Q: The target is Activator of Hsp90 ATPase homologue 1/2-like C-terminal domain-containing protein.

Target sequence: MELHQDIVRREVVLDADLDTAWSALASADGLQTWLAESVDVEIAPGAKGTITDHDGVVRDATVEEVVPGRRVALRWAASGHEPTVVDLTLEPLGDDRTRLVVVEVPAAVVHAVSTQLVIAGTSAFRGPALVAA

Starting nanobody, numbered sequentially: QVQLVESGGGLVQPGRSLRLSCAASGYIFGFLRSAWYRQAPGKQRELVASIWPFDNIKYADSVKGRFTISRDNGKNTVYLQMNSLKPEDTAVYYCNVAGDRYWGQGTQVTVSS

Here is the predicted structure of the unmutated complex.
């Protein structure tokens, strides 16, 4: 019997080189420019705190992984909801452009090392902060 | 480095419409949160509307159904369409990008007979 999994994937091409794009992920201040209304967690592995979306929904968050210049993984949950993992990955595309890939999956099904998280090509983007936002 | 310039304000009669534009000059990637705030004389600045990456949109309750925020990433421009204007909409309207980082100088909107 196979489990059906909803994997939410979104991407955007940024007119920014990798270092500039990384500044949008690398700190709470950076994430506040696009991800959420407030980010009260240090972007360092194991750090815990809260992230509040534009509707005022507060999520408890843990930074699970930081690969400098490439990736940030967050585990978060709103009260009464199952936790999800949000994977933020940068892919350089050439001069002055970077792809940001945002993937959200249920935390219960994520056991892969960060480099092996395989994204199905079909899903609606439904992350609580990114969709509800 | 980045400069935001609002335009489209003015004096209009109640019930009329205005469209505000906010054009960015300098470097900006079109991914960032963008917003319109307003400040009436003697009042605190308040959020009017925000548009987030992947087109997630929020409005203040006082403008829902009358105002529409949109953006054109190809032109680095954010818009606020304001319909059915009321005297209480009178304020200086400010464009804002990337949270606290970038603010325009503001454009006056006056709704009066």
């Amino acid at each position: 019997m196979e489990l059906h999994q909803d994997i939410v994937r979104r991407e955007v091409v940024l007119d920014a080189d990798l270092d500039t794009a990384w500044s949008a992920l690398a700190s709470a201040d950076g994430l506040q420019t696009w991800l959420a209304e407030s980010v009260d967690v240090e972007i360092a592995p194991g750090a815990k705190g809260t992230i509040t979306d534009h509707d005022g929904v507060v999520r408890d968050a843990t930074v699970e992984e930081v690969v400098p210049g490439r990736r940030v993984a967050l585990r978060w949950a709103a009260s009464g909801h199952e936790p999800t993992v949000v994977d933020l990955t940068l892919e350089p595309l050439g001069d002055d452009r970077t792809r940001l890939v945002v993937v959200e999956v249920p935390a219960a099904v994520v056991h892969a090392v960060s480099t092996q998280l395989v994204i199905a090509g079909t899903s609606a983007f439904r992350g609580p902060a990114l969709v509800a936002a | 480095q980045v400069q935001l310039v609002e335009s489209g304000g003015g004096l209009v009669q109640p019930g009329r419409s205005l469209r505000l534009s906010c054009a960015a000059s300098g470097y900006i990637f079109g991914f960032l949160r963008s917003a319109w705030y307003r400040q009436a004389p003697g009042k605190q600045r308040e959020l009017v509307a925000s548009i987030w990456p992947f087109d997630n949109i929020k409005y203040a309750d006082s403008v829902k159904g009358r105002f529409t925020i949109s953006r054109d990433n190809g032109k680095n421009t954010v818009y606020l369409q304001m319909n059915s204007l009321k005297p209480e909409d009178t304020a200086v309207y400010y464009c804002n990008v990337a949270g606290d980082r970038y603010w325009g100088q503001g454009t006056q909107v006056t709704v009066s007979s």

A: The structures and binding effects that follow are plausible, but all are computed rather than measured.

Q: What does Y27I+F31Q+N56F do? The binder's Tyr27 hydrogen-bonds to the backbone of target Asp15 and Ala16, its Phe31 sits among target Val12, Leu14, Trp34 and Leu100, and its Asn56 bonds to the target's Ala133 backbone.

A: The variant is predicted to impair binding severely, and no reliable complex emerges. Polar glutamine probably suits that hydrophobic pocket poorly, though the mutations cannot be separated.

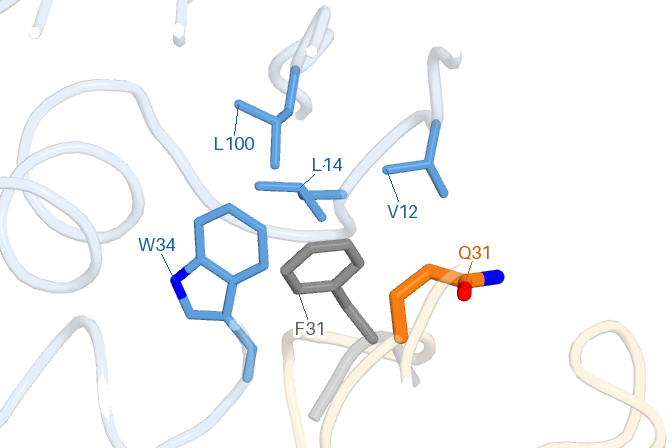
F31Q beside target Val12, Leu14, Trp34 and Leu100, with the old side chain gray, the new one orange and target residues blue. Only one of the repeated predictions is pictured each time, with dashes for its possible hydrogen bonds; a bond that most other predictions lack is treated as absent in the text.

Q: And F29D+R33Q+I57R? Binder Phe29 touches target Ala16, and binder Ile57 has no lasting contact. Binder Arg33 forms a backbone hydrogen bond with target Thr33 and a salt bridge with target Glu37.

A: This is computed to be very unfavorable, with no dependable placement. Glutamine cannot form the salt bridge, but either new charge could also be responsible.

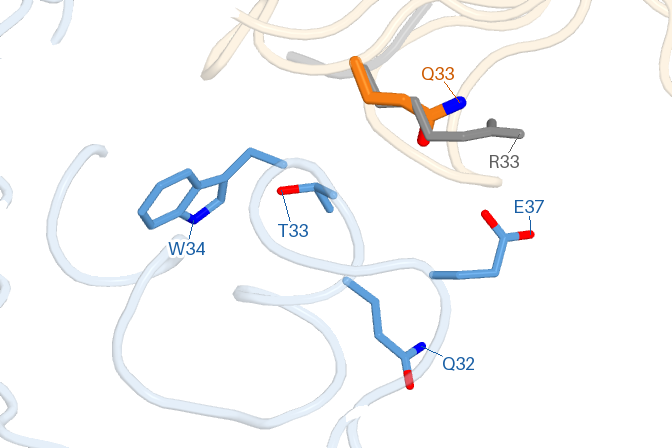
R33Q, laid onto the earlier design's pose, near target Thr33, Trp34 and Glu37.

Q: What about F31L, in the pocket formed by target Val12, Leu14, Trp34 and Leu100?

A: It is predicted to diminish binding. Leucine keeps the other pocket contacts but no longer reaches Val12, so the smaller side chain probably leaves space unfilled.

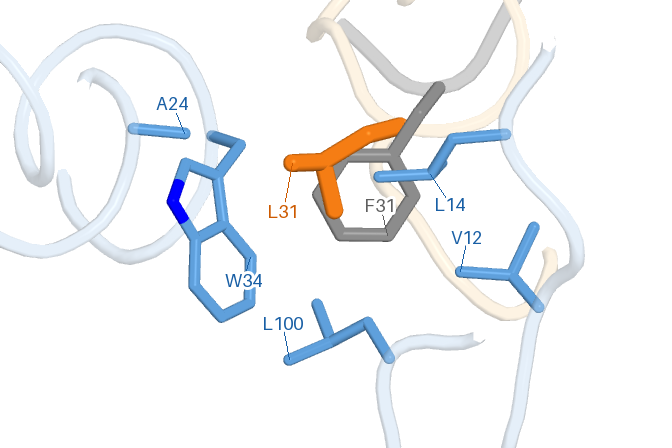
F31L with target Val12, Leu14, Trp34 and Leu100.

Q: How does R33T+F54E+N56W fare? Binder Arg33 pairs with target Glu37, binder Phe54 lies against target Arg10, Val12 and Val102, and binder Asn56 bonds to target Ala133.

A: Binding is predicted to be greatly impaired, and the docking becomes uncertain. Glutamate might complement Arg10, but it would bring a charge up against the valines, one of several possible causes.

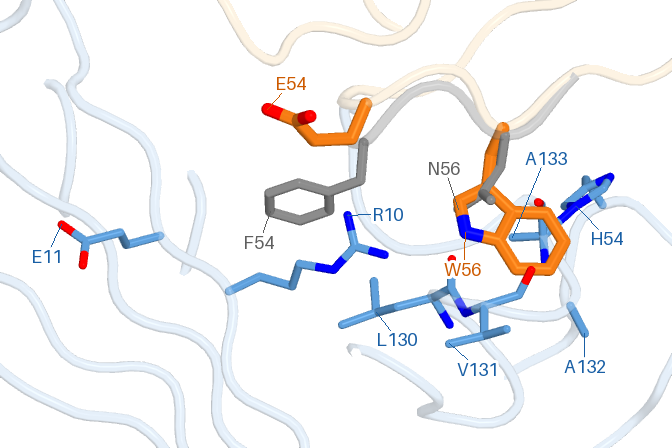
F54E and N56W, laid onto the earlier design's pose, near target Arg10, Glu11, His54 and Ala133.

Q: What if R33L alone replaces the binder arginine that meets target Thr33 and Glu37?

A: That is computed to be strongly unfavorable, and the nanobody finds no convincing position. Leucine could still make a backbone hydrogen bond, so the side chain seems to matter. A long, positive one probably suits the neighborhood of Glu37 better.

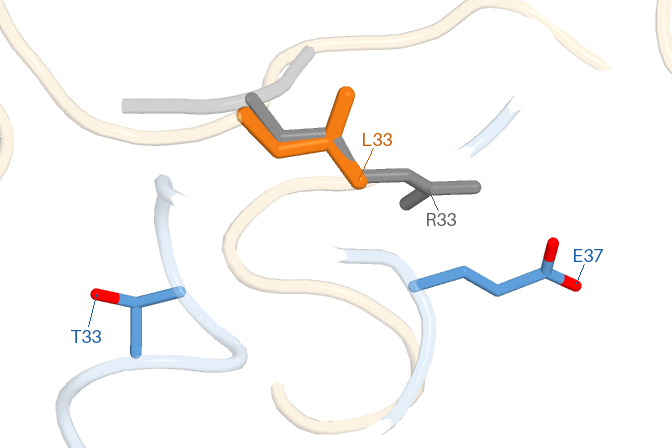
R33L beside target Thr33 and Glu37.

Q: Binder Trp52 spreads across target Trp34, Leu35, Ala36, Glu37 and His54. What happens with W52Y?

A: The mutation is predicted to impair binding. Tyrosine hydrogen-bonds to Glu37 and keeps the remaining contacts, but that apparently does not repay the loss of tryptophan's broader ring.

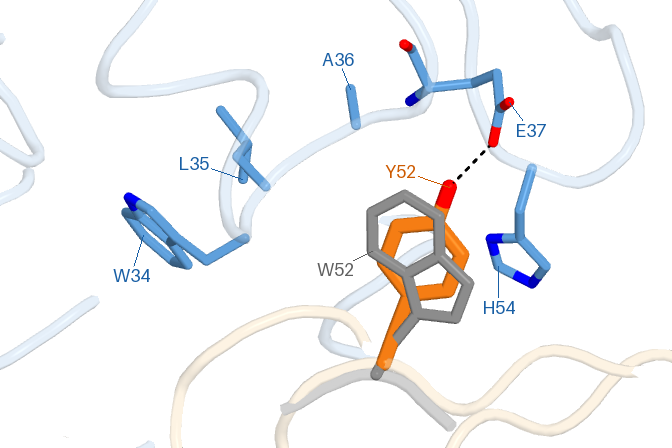
W52Y with target Trp34, Leu35, Ala36, Glu37 and His54.

Q: And F54L, where the binder's ring meets target Arg10, Val12 and Val102?

A: It is predicted to diminish binding sharply, leaving no trustworthy complex. Hydrophobicity alone seems insufficient here. A flat aromatic face may be needed to cover the valines and lie along the arginine.

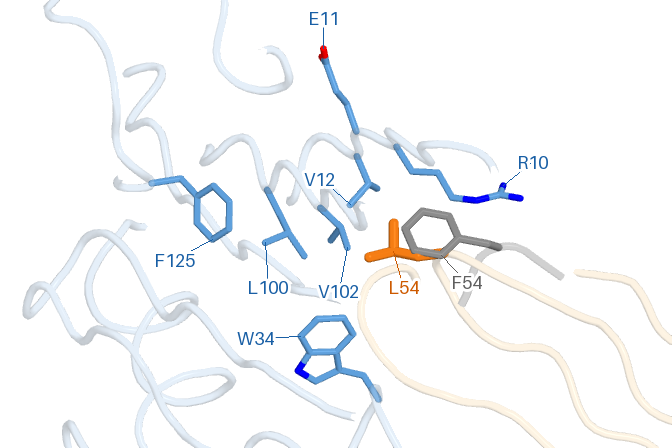
F54L near target Arg10, Val12 and Val102.

Q: What does Y27E do? The binder's tyrosine rests against target Asp15 and Ala16 and bonds to their backbone.

A: This mutation is predicted to improve binding, and the variant becomes the current lead. Glutamate trades those contacts for a hydrogen bond to target Thr20. Binder Ile28 now reaches target Leu14, and binder Arg101 bonds to the backbone of target Asp29, so the benefit may come from the loops settling differently.

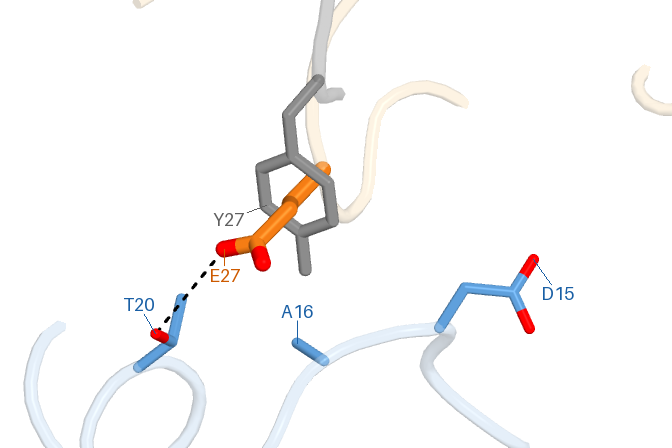
Y27E with target Asp15, Ala16 and Thr20.

Q: With Glu27 carried forward, how does F54I change the binder's contact with target Arg10, Val12 and Val102?

A: It is computed to be highly unfavorable. Isoleucine retains only Arg10. Binder Phe31 picks up target Ala24, but binder Ile28 loses target Leu14. As with leucine, a branched chain probably cannot cover what the ring covers.

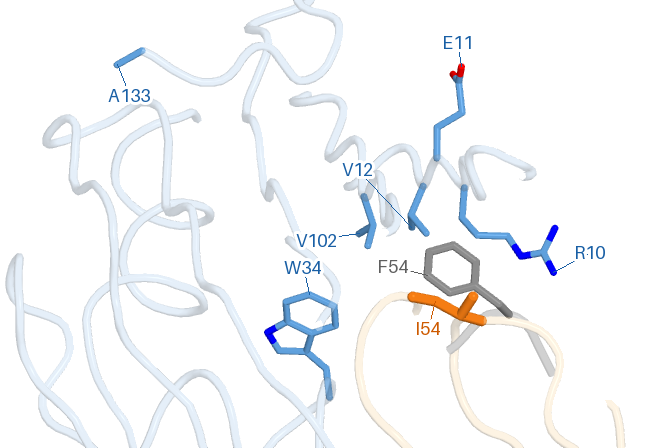
F54I near target Arg10, Val12 and Val102.

Q: What about W52Y+F54R+N56Q? Binder Trp52 covers the target from Trp34 to Glu37, plus His54, and binder Phe54 occupies the patch by target Arg10. Binder Asn56 now only grazes target His54, Val131 and Ala132.

A: The combination is predicted to impair binding heavily, with no settled arrangement. W52Y is already unfavorable alone, and the new arginine may be repelled by Arg10.

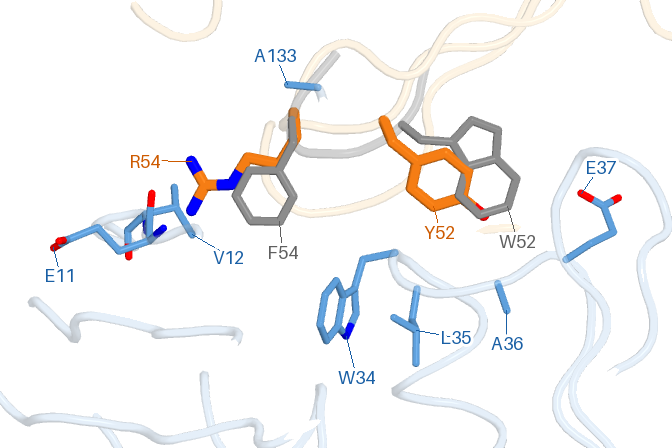
F54R and W52Y, laid onto the earlier design's pose, near target Glu11, Val12, Trp34 and Glu37.

Q: And N56I+K58N+A98G? Binder Asn56 skims the target, binder Lys58 touches target His54 and pairs with target Asp55, and binder Ala98 meets target Thr33.

A: Predicted binding is essentially unchanged, so the current lead stays. Binder Ile56 leans on His54, and binder Asn58 bonds to that histidine's backbone. The new glycine hardly reaches the target, and binder Glu27 loses its bond to target Thr20. Gains may offset losses, or these contacts may matter little.

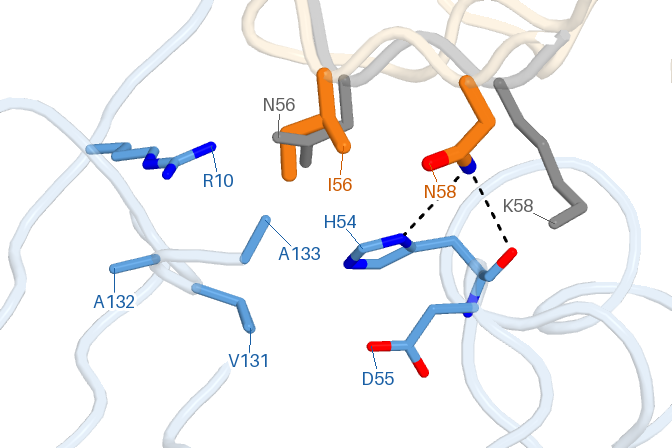
N56I and K58N near target His54 and Asp55.

Q: How about I28F+D55A+K58M? Binder Ile28 touches target Leu14, the binder's own Asp55 has no stable contact, and its Lys58 meets the target's His54 and Asp55.

A: These together are computed to be unfavorable. Binder Phe28 reaches target Leu14, Ala16 and Thr20, while binder Ala55 stays out of contact. Methionine keeps lysine's neighbors without the salt bridge, and Glu27's bond to Thr20 disappears. The preceding variant tolerates losing both interactions, so the contacts leave the cause unclear.

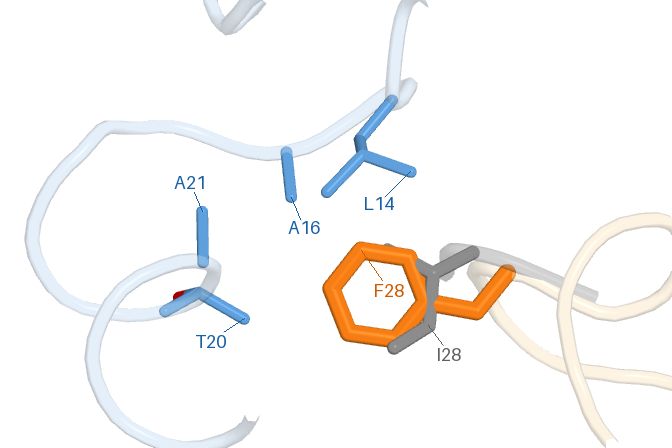
I28F with target Leu14, Ala16 and Thr20.

Q: What does F31M do in place of the binder ring among target Val12, Leu14, Trp34 and Leu100?

A: It is predicted to diminish binding greatly. Methionine misses Val12, and although binder Phe54 gains target Glu11, binder Arg33 loses its salt bridge. A flexible chain may brace this pocket less well than a ring.

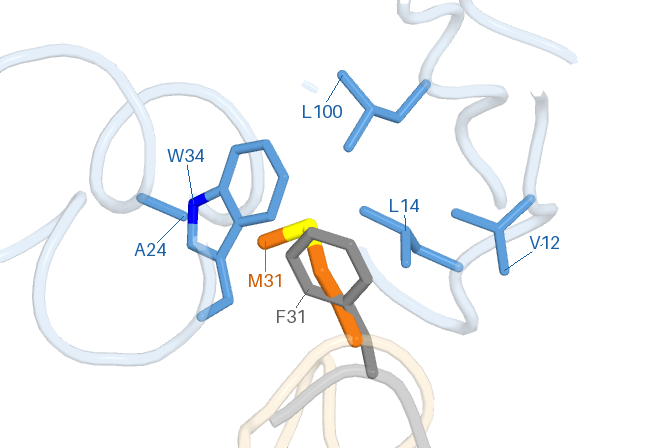
F31M with target Val12, Leu14, Trp34 and Leu100.

Q: And I28L+F31L+F54W? Binder Ile28 touches target Leu14, binder Phe31 fills the neighboring pocket, and binder Phe54 covers target Arg10, Val12 and Val102.

A: This variant is predicted to boost binding and takes over as the current lead. Binder Trp54 keeps the old contacts, adds target Glu11 and Trp34, and hydrogen-bonds to the Glu11 backbone. Binder Leu28 adds target Thr20, and binder Asn56 bonds to target His54. Binder Leu31 again misses Val12, and both Glu27's hydrogen bond and Arg33's salt bridge are lost.

Since F31L alone is unfavorable, its partners probably compensate. The larger ring is a plausible contributor, but no variant isolates it.

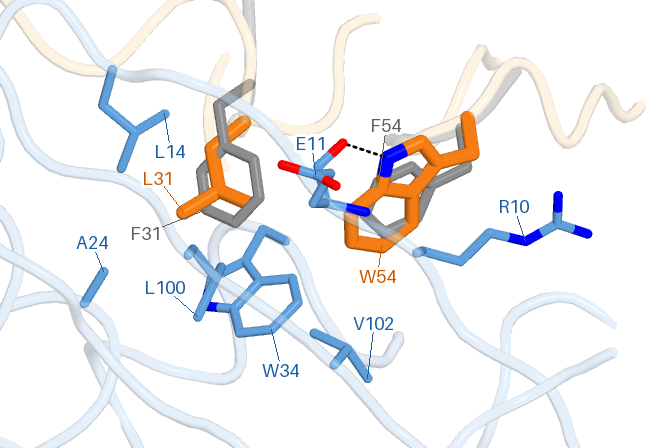
F54W and F31L with target Arg10, Glu11, Leu14, Trp34, Leu100 and Val102.

Q: From that design, what about L31M? The binder's leucine contacts target Leu14, Trp34 and Leu100.

A: Methionine is computed to be unfavorable here too. It keeps those contacts and adds target Ala24, while binder Leu28 gains target Ala16 and binder Asn56 loses its hydrogen bond. Flexibility may again be the cost, as extra contact does not help.

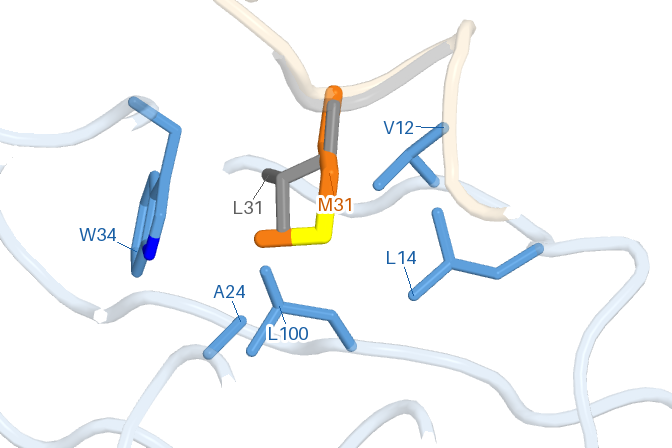
L31M with target Leu14, Ala24, Trp34 and Leu100.

Q: What does A98G do alone, removing the binder methyl group that meets target Thr33?

A: It makes no appreciable difference to predicted binding and is not kept. Glycine only brushes Thr33, and binder Glu27 regains its bond to target Thr20. Neither contact seems decisive.

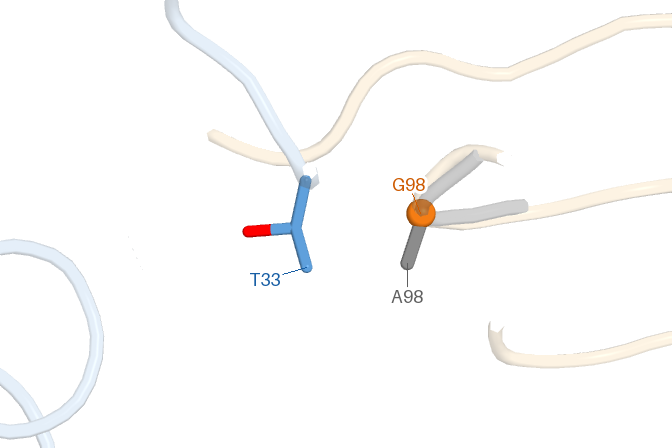
A98G beside target Thr33.

Q: And L32F+P53V+N56T? Binder Leu32 touches target Thr33, binder Pro53 rests on target Trp34, and binder Asn56 hydrogen-bonds to target His54.

A: The set is predicted to improve binding and is kept. Binder Phe32 stays against Thr33, binder Val53 reaches target Val12 as well as Trp34, and binder Thr56 nestles against His54 without the hydrogen bond. Arg33's salt bridge returns. Valine may restore hydrophobic cover that Leu31 does not provide, though credit cannot be divided.

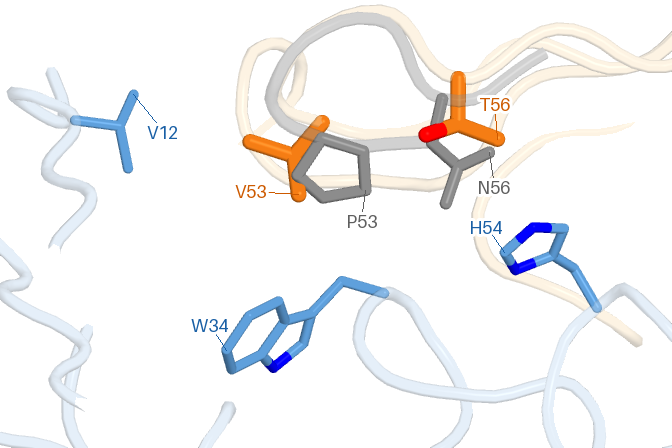
N56T and P53V with target Val12, Trp34 and His54.

Q: Which design is best overall?

A: That last variant, which carries Y27E+I28L+F31L+L32F+P53V+F54W+N56T. It is predicted to bind far better than the start, with a confidently modelled interface.

Final sequence: QVQLVESGGGLVQPGRSLRLSCAASGELFGLFRSAWYRQAPGKQRELVASIWVWDTIKYADSVKGRFTISRDNGKNTVYLQMNSLKPEDTAVYYCNVAGDRYWGQGTQVTVSS

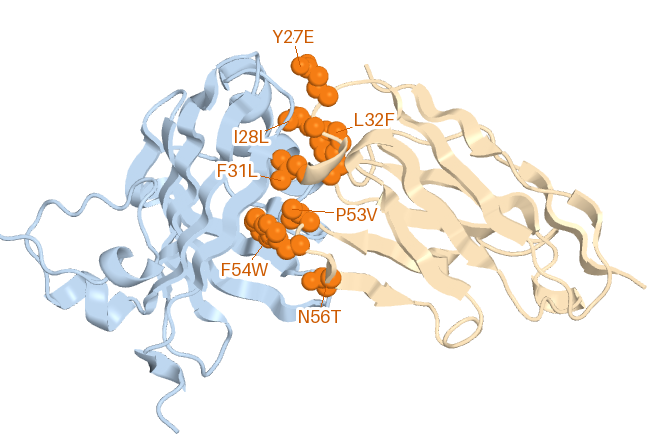
The whole final complex, with the target pale blue, the binder pale orange and side chains that differ from the start as orange spheres.

Q: What does this target want from a binder?

A: The predictions favor broad hydrophobic coverage around the target's Val12, Leu14 and Trp34. Binder position 54 needs a large aromatic by target Arg10, and position 52 prefers tryptophan to tyrosine. Position 31 favors phenylalanine, with leucine workable alongside Leu28 and Trp54. Position 33 favors arginine facing target Glu37, although the salt bridge comes and goes.

Glutamate is preferred to tyrosine at binder position 27. Leu28, Phe32, Val53 and Thr56 are supported only in combination, while positions 56, 58 and 98 appear more tolerant.

The predictions argue against leucine or isoleucine at 54, methionine at 31 and leucine at 33. Charged residues at 54 and glutamine at 31 also look risky, though they appear only alongside other mutations.